Engineer: The target is an acyl carrier protein from Streptomyces: MSEAYDVVAEILTGKFQVPAEQVTPEATLGALELDSLALVEFDLTLQERIGVRFGSDAVTAGTTLAEAADGINTKLAAVDAATSAP

The starting nanobody, numbered sequentially rather than by an antibody scheme, is: QVQLQESGGGLVQAGGSLRLSCAASGTDLRFNPVGWYRQAPGKQREWVAGITRSGGTRYADFVKGRFTISRDNAKNTVFLQMNSLKPEDTAVYYCNRIGVDEDVTPGPWGKGTQVTVSS

Analyst: Every structure and binding effect discussed here is a computed prediction, not a measurement.

Engineer: What do the binder mutations R58→N in CDR2 and D103→W in CDR3 do?

Analyst: They are predicted to be helpful and become the baseline. The starting design has no reliable placement, but now W103 rests against target K75, A78 and V79 and pairs its backbone with target R53. N58 only grazes target P86. A broad aromatic ring plausibly suits that largely nonpolar patch, though neither mutation is tested alone.

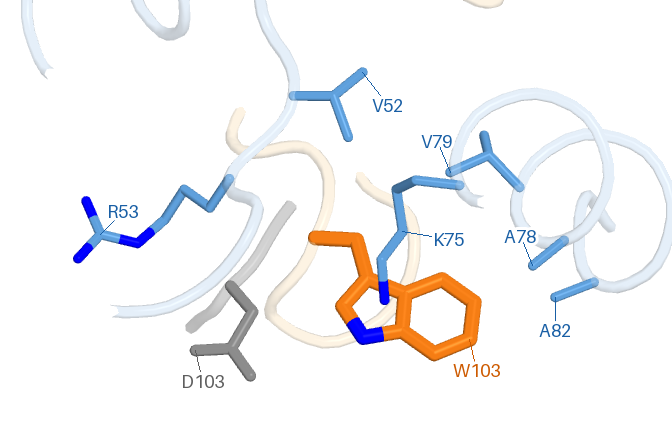
D103→W near target R53, K75, A78 and V79, with the old binder overlaid on the new pose, the old side chain gray, the new orange and target residues blue. These views use one predicted model apiece and draw its polar contacts as dashes; the text counts only contacts that most of the models share.

Engineer: How about P33→Y in CDR1 with R53→Y in CDR2?

Analyst: Binding is predicted to be much weaker. In the baseline, P33 touches target T83, while binder R53 lies against target L76 and forms a salt bridge with D80. Tyrosine cannot supply that charge, which may be one reason no convincing complex emerges.

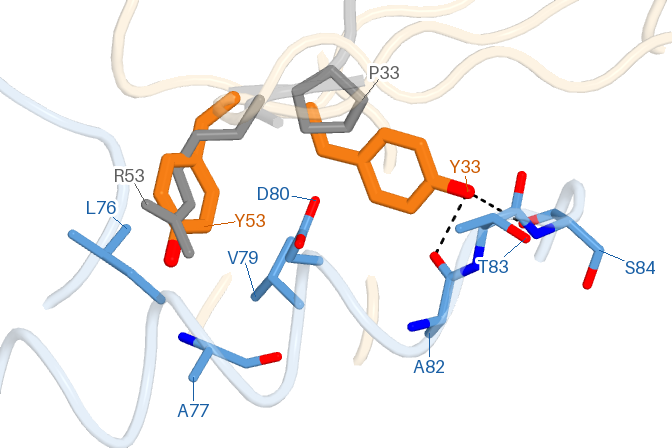
R53→Y and P33→Y beside target L76, D80 and T83.

Engineer: And P33→R, T52→R and G99→K, one in each CDR?

Analyst: This design is predicted to bind much more tightly, and all three carry forward. P33 and T52 both leaned on target T83. Now R33 hydrogen-bonds to the target backbone at V79, D80, A82, A85 and P86, and R52 to the backbone at D80, while K99 merely brushes target A85. Binder R53 trades its salt bridge with target D80 for a backbone hydrogen bond. Arginine's long, donor-rich side chain probably suits the carbonyls exposed where the target's helix gives way to its tail, but the gain belongs to the set.

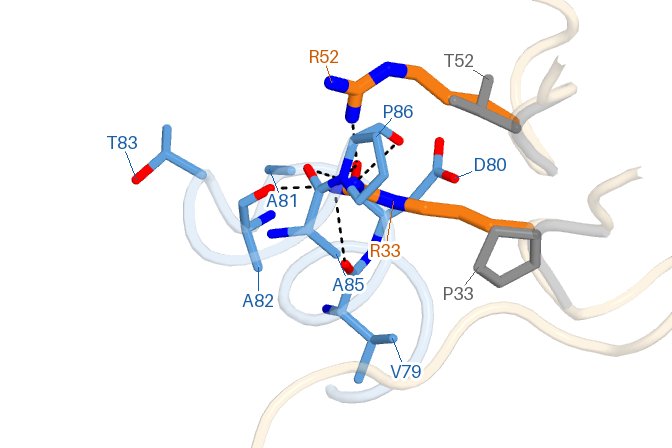
P33→R and T52→R with target V79, D80, A82, T83, A85 and P86.

Engineer: What happens with N32→D in CDR1 and R53→H in CDR2?

Analyst: They are predicted to destabilize the complex severely, leaving no dependable structure. N32 hydrogen-bonds to the backbone of target I50 and G51, and aspartate lacks its amide donor. Histidine, shorter than arginine and mostly neutral, may fit target L76 and D80 poorly. Either could be responsible.

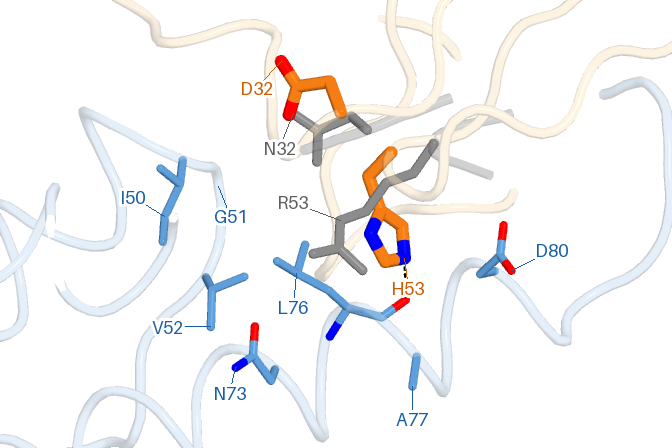
R53→H and N32→D near target I50, G51, L76 and D80.

Engineer: What about N32→S with D101→P in CDR3?

Analyst: That pair is predicted to be very harmful. Serine seems too short to keep asparagine's backbone bonds and only skims target I50. P101 meets target A78, V79 and A82, but gives up D101's hydrogen bond to target S84. Binder R33 also loses its bonds to target D80 and A85. The added packing apparently cannot replace the polar network.

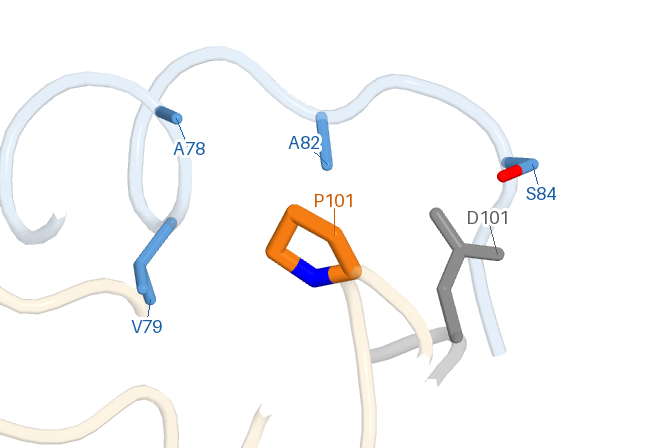
D101→P beside target A78, V79, A82 and S84.

Engineer: Suppose CDR1 takes N32→F and R33→P.

Analyst: Predicted binding weakens sharply, and the binder has no clear position. Neither new side chain can donate a hydrogen bond, so the links to target I50 and G51 and to the tail presumably go together.

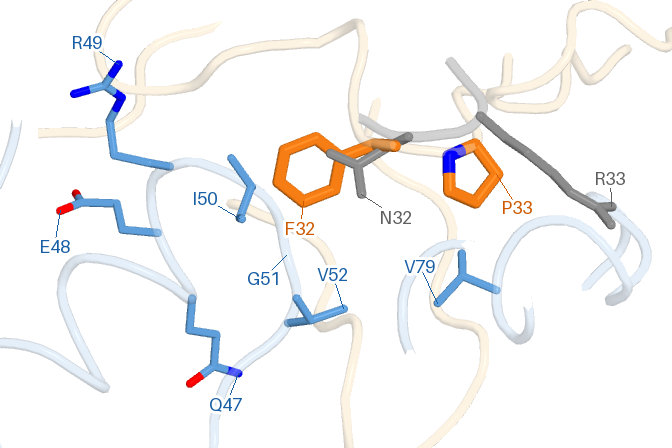
R33→P and N32→F with target I50, G51, V52 and V79.

Engineer: And R33→P paired with R52→S in CDR2?

Analyst: This is predicted to be strongly harmful, with no trustworthy arrangement. Both arginines reach the target backbone around D80. Proline has no donor, and serine probably cannot span the gap.

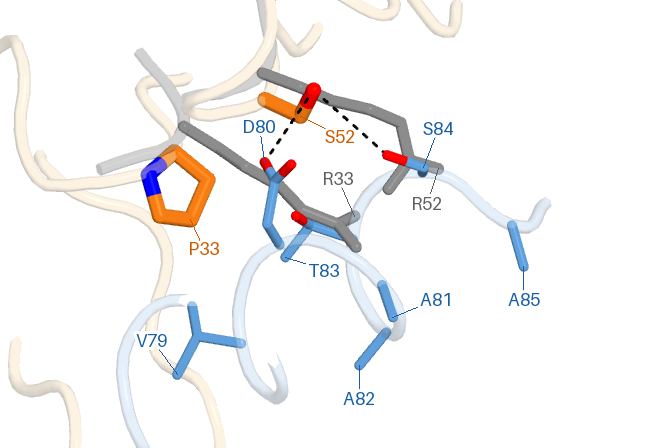
R33→P and R52→S along target V79 through A85.

Engineer: What comes of N32→L and R33→P with W103→D in CDR3?

Analyst: The design is predicted to bind more weakly, so the baseline stays. L32 nestles against target G51, V52, L76 and V79, and P33 against V79 and T83, replacing hydrogen bonds with nonpolar contact. D103 keeps the backbone pairing with target R53 and gains a salt bridge to target K75, but loses tryptophan's contact with V79. These substitutes may explain why the drop is milder than in the preceding R33→P rounds.

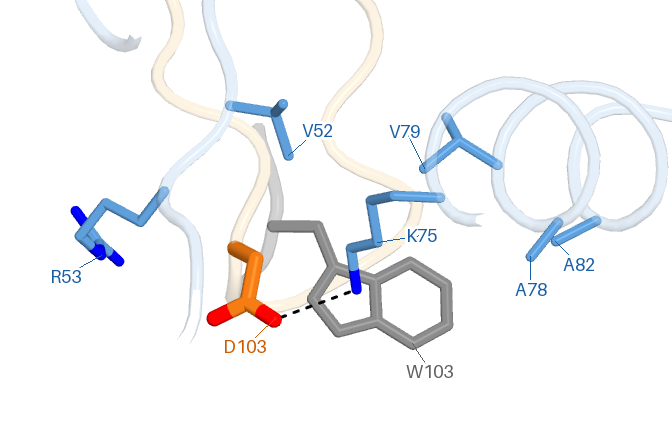
W103→D near target R53, K75, A78 and V79.

Engineer: How do D28→Q and R33→F fare in CDR1?

Analyst: They are predicted to weaken binding greatly, and no reliable complex forms. D28 pairs backbones with target R49 and also makes a salt bridge to it. Glutamine removes that charge, while phenylalanine cannot reproduce R33's hydrogen bonds to the tail. Their effects cannot be separated.

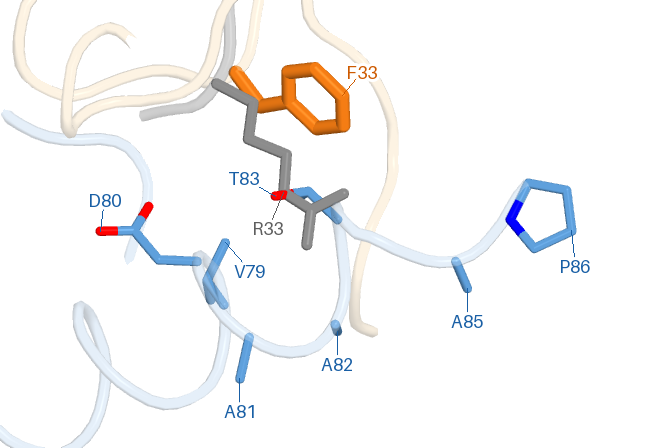
R33→F beside target V79, D80, A82, A85 and P86.

Engineer: What about R53→I in CDR2 and V100→Y in CDR3?

Analyst: The prediction is a heavily destabilized complex of uncertain geometry. Isoleucine could suit target L76, but its side chain offers acidic D80 nothing polar. V100 sits against target V79, where tyrosine may be too bulky.

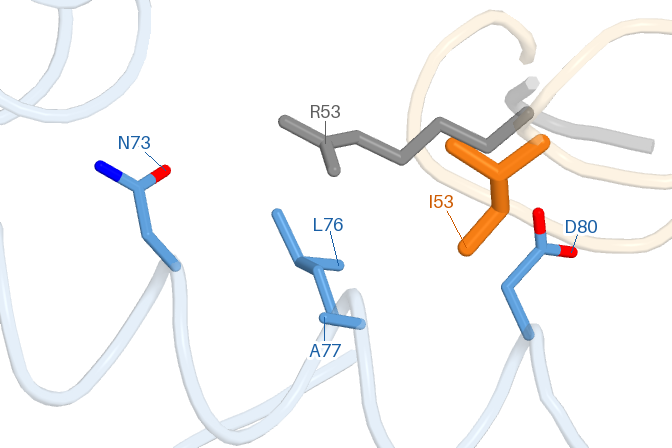
R53→I with target N73, L76, A77 and D80.

Engineer: And G26→T in CDR1 with R53→W?

Analyst: Much weaker binding is predicted, without a settled placement. G26 has only glancing contact with target E48 and R49, but glycine may allow a loop shape that threonine resists. Tryptophan puts a rigid, neutral ring where a flexible cation met target L76 and D80.

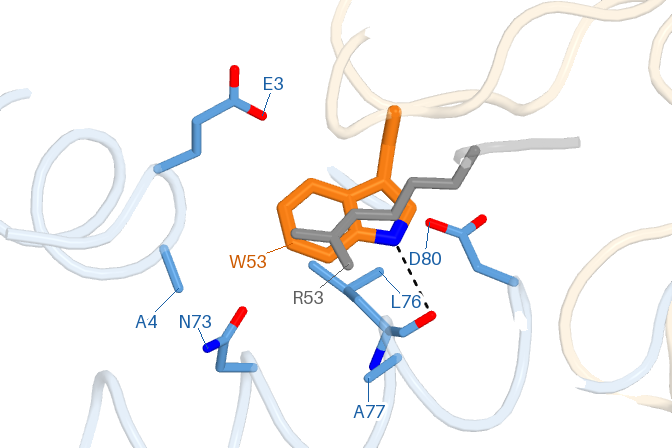
R53→W near target E3, A4, L76 and D80.

Engineer: What do G26→Y and F31→H do to CDR1?

Analyst: They are predicted to be very harmful, leaving the binding mode unresolved. F31 lies among target E3, A4, V7, I50 and L76, bridging separate helical stretches. The more polar histidine probably suits this mostly hydrophobic patch less well, although losing the glycine could also matter.

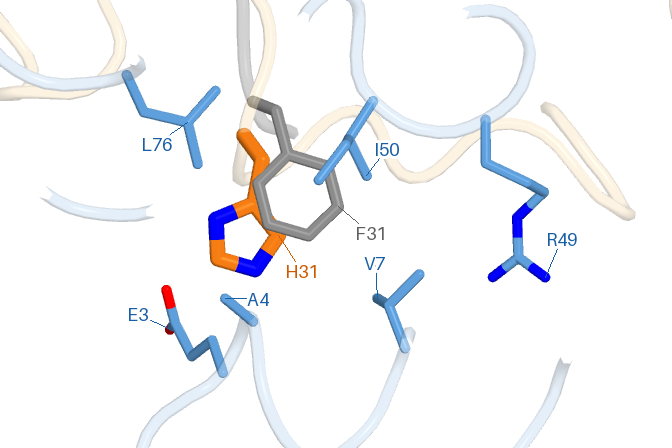
F31→H among target E3, A4, V7, I50 and L76.

Engineer: How about R33→P, R52→L and V100→Y across the three loops?

Analyst: Together they are predicted to destabilize the complex greatly, and no credible structure remains. Proline and leucine cannot make the arginines' side-chain bonds to the target backbone, and tyrosine may again crowd target V79.

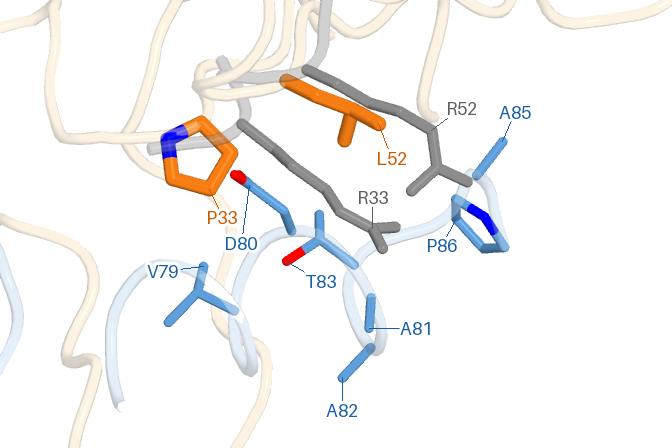
R33→P and R52→L beside target V79, D80, A82, A85 and P86.

Engineer: What happens with D28→Y in CDR1 and S54→Q in CDR2?

Analyst: They are predicted to strengthen binding, and both join the baseline. Y28 gives up the salt bridge to target R49 but keeps the backbone pairing, lies against target V7 and R49, and hydrogen-bonds to E10. A ring tipped with a hydroxyl seems well matched to that mixed surface. Q54 loses serine's hydrogen bonds to target D80, while binder R53 regains its salt bridge there, and binder R52 and N58 engage target P86. The benefit could come from either site.

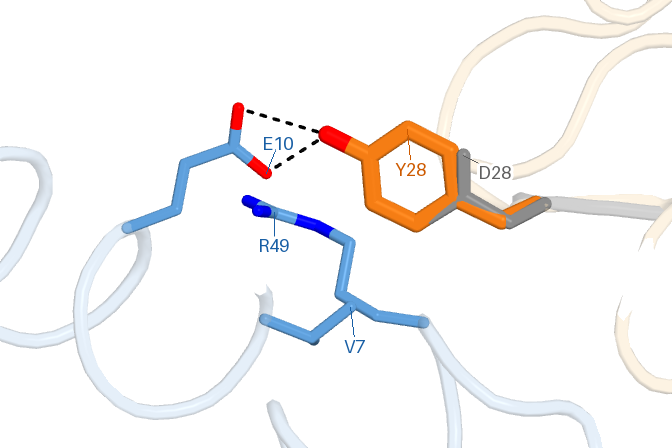
D28→Y with target V7, E10 and R49.

Engineer: Suppose CDR1 takes T27→K and Y28→W, and CDR2 takes R53→V.

Analyst: That design is predicted to bind far more weakly and cannot be placed reliably. T27 hydrogen-bonds to the backbone of target E48 and R49, a fit that long lysine may miss. Tryptophan lacks tyrosine's hydroxyl for target E10, and valine cannot form the salt bridge to target D80.

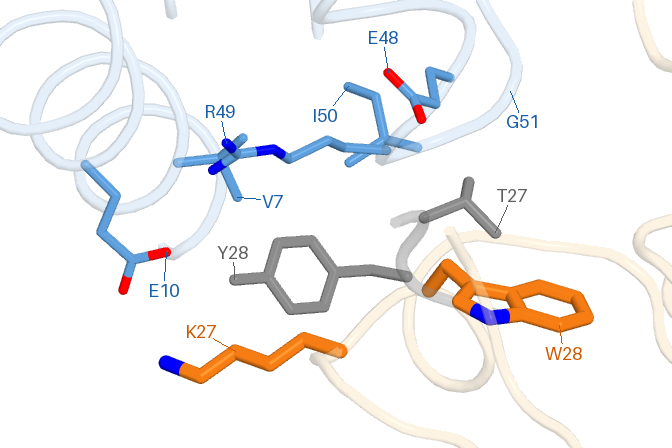
Y28→W and T27→K near target V7, E10, E48 and R49.

Engineer: And G26→Y with R33→M, both in CDR1?

Analyst: The pair is predicted to be highly harmful, with no well-defined complex. Methionine is long and flexible like arginine but has no donors for the target's tail, suggesting that reach alone is insufficient. Tyrosine replacing glycine near target E48 and R49 may contribute too.

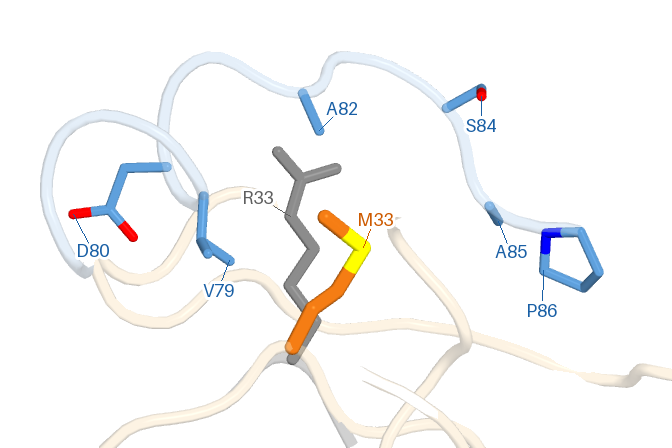
R33→M beside target V79, D80, A82, A85 and P86.

Engineer: What about Y28→E with I98→T and V100→T in CDR3?

Analyst: They are predicted to weaken binding substantially. E28 restores a salt bridge to target R49, but loses the ring's packing and brings negative charge close to target E10, a likely repulsion. T98, like isoleucine, hardly reaches target A85 and P86. T100 exchanges packing on target V79 for hydrogen bonds with V79 and S84, while binder N32, R33 and R52 lose bonds to the target backbone.

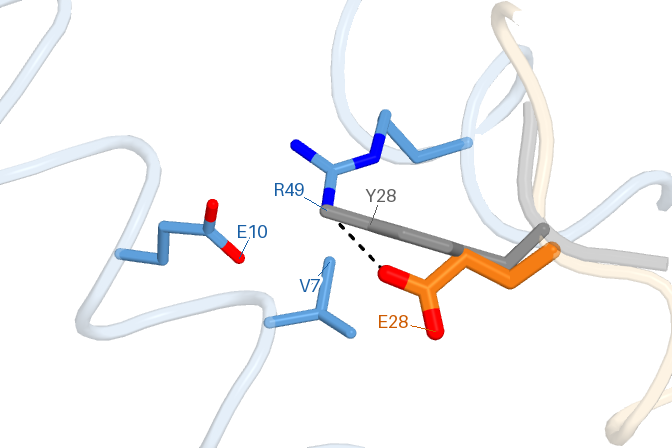
Y28→E with target V7, E10 and R49.

Engineer: How do N32→S, N58→F and K99→I fare, one in each CDR?

Analyst: They are predicted to destabilize the complex strongly. S32 again loses the bonds to target I50 and G51. F58 rests on target P86 as asparagine did, and I99 loses lysine's faint contact with target A85. CDR3 gains bonds to target G51 and R53, but D101 lets go of target S84 and W103 of target V79. Serine is a plausible cause, though never tested alone.

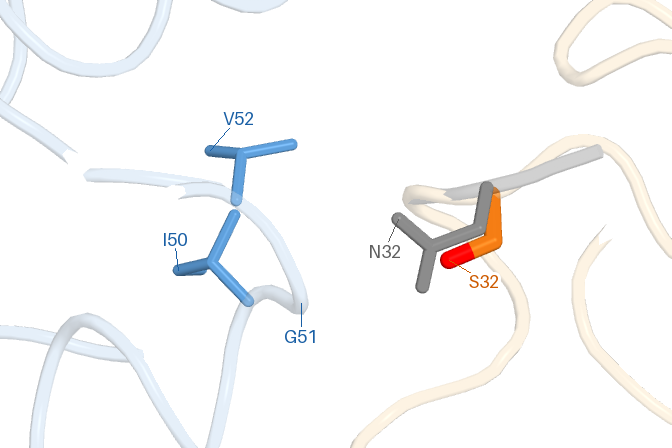
N32→S near target I50, G51 and V52.

Engineer: Which design comes out best overall?

Analyst: The one carrying D28→Y, P33→R, T52→R, S54→Q, R58→N, G99→K and D103→W. It has a confidently modelled interface and is predicted to bind much more tightly than the start: QVQLQESGGGLVQAGGSLRLSCAASGTYLRFNRVGWYRQAPGKQREWVAGIRRQGGTNYADFVKGRFTISRDNAKNTVFLQMNSLKPEDTAVYYCNRIKVDEWVTPGPWGKGTQVTVSS

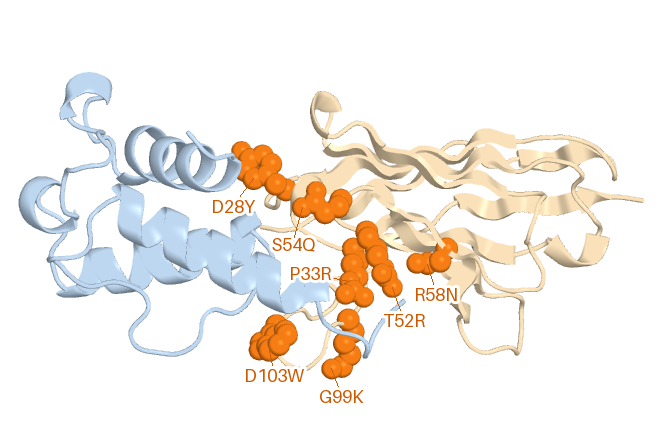
The whole final complex, with the target pale blue, the binder pale orange and side chains that differ from the start as orange spheres.

Engineer: So what does this target want from a binder?

Analyst: The predictions favor hydrogen bonds to its exposed backbone. Binder T27 and N32 supply compact polar side chains for target E48 through G51, while R33 and R52 supply long donors for the helix end and tail. Binder Y28 and W103 pair their own backbones with target R49 and R53.

Around those bonds, the predictions favor aromatic and nonpolar contact: F31 between target V7, I50 and L76, Y28 over target V7 with its hydroxyl toward E10, and W103, V100 and V104 around target V79. Binder R53 provides positive charge for target D80, and D101 a polar partner for target S84.

They disfavor replacing binder N32, R33 or R53, placing glutamate beside target E10, making F31 more polar, and adding bulk at G26 or V100. Since every round combines mutations, these preferences are inferences, best supported at binder positions 32, 33 and 53, where varied replacements repeatedly accompany weaker predicted binding.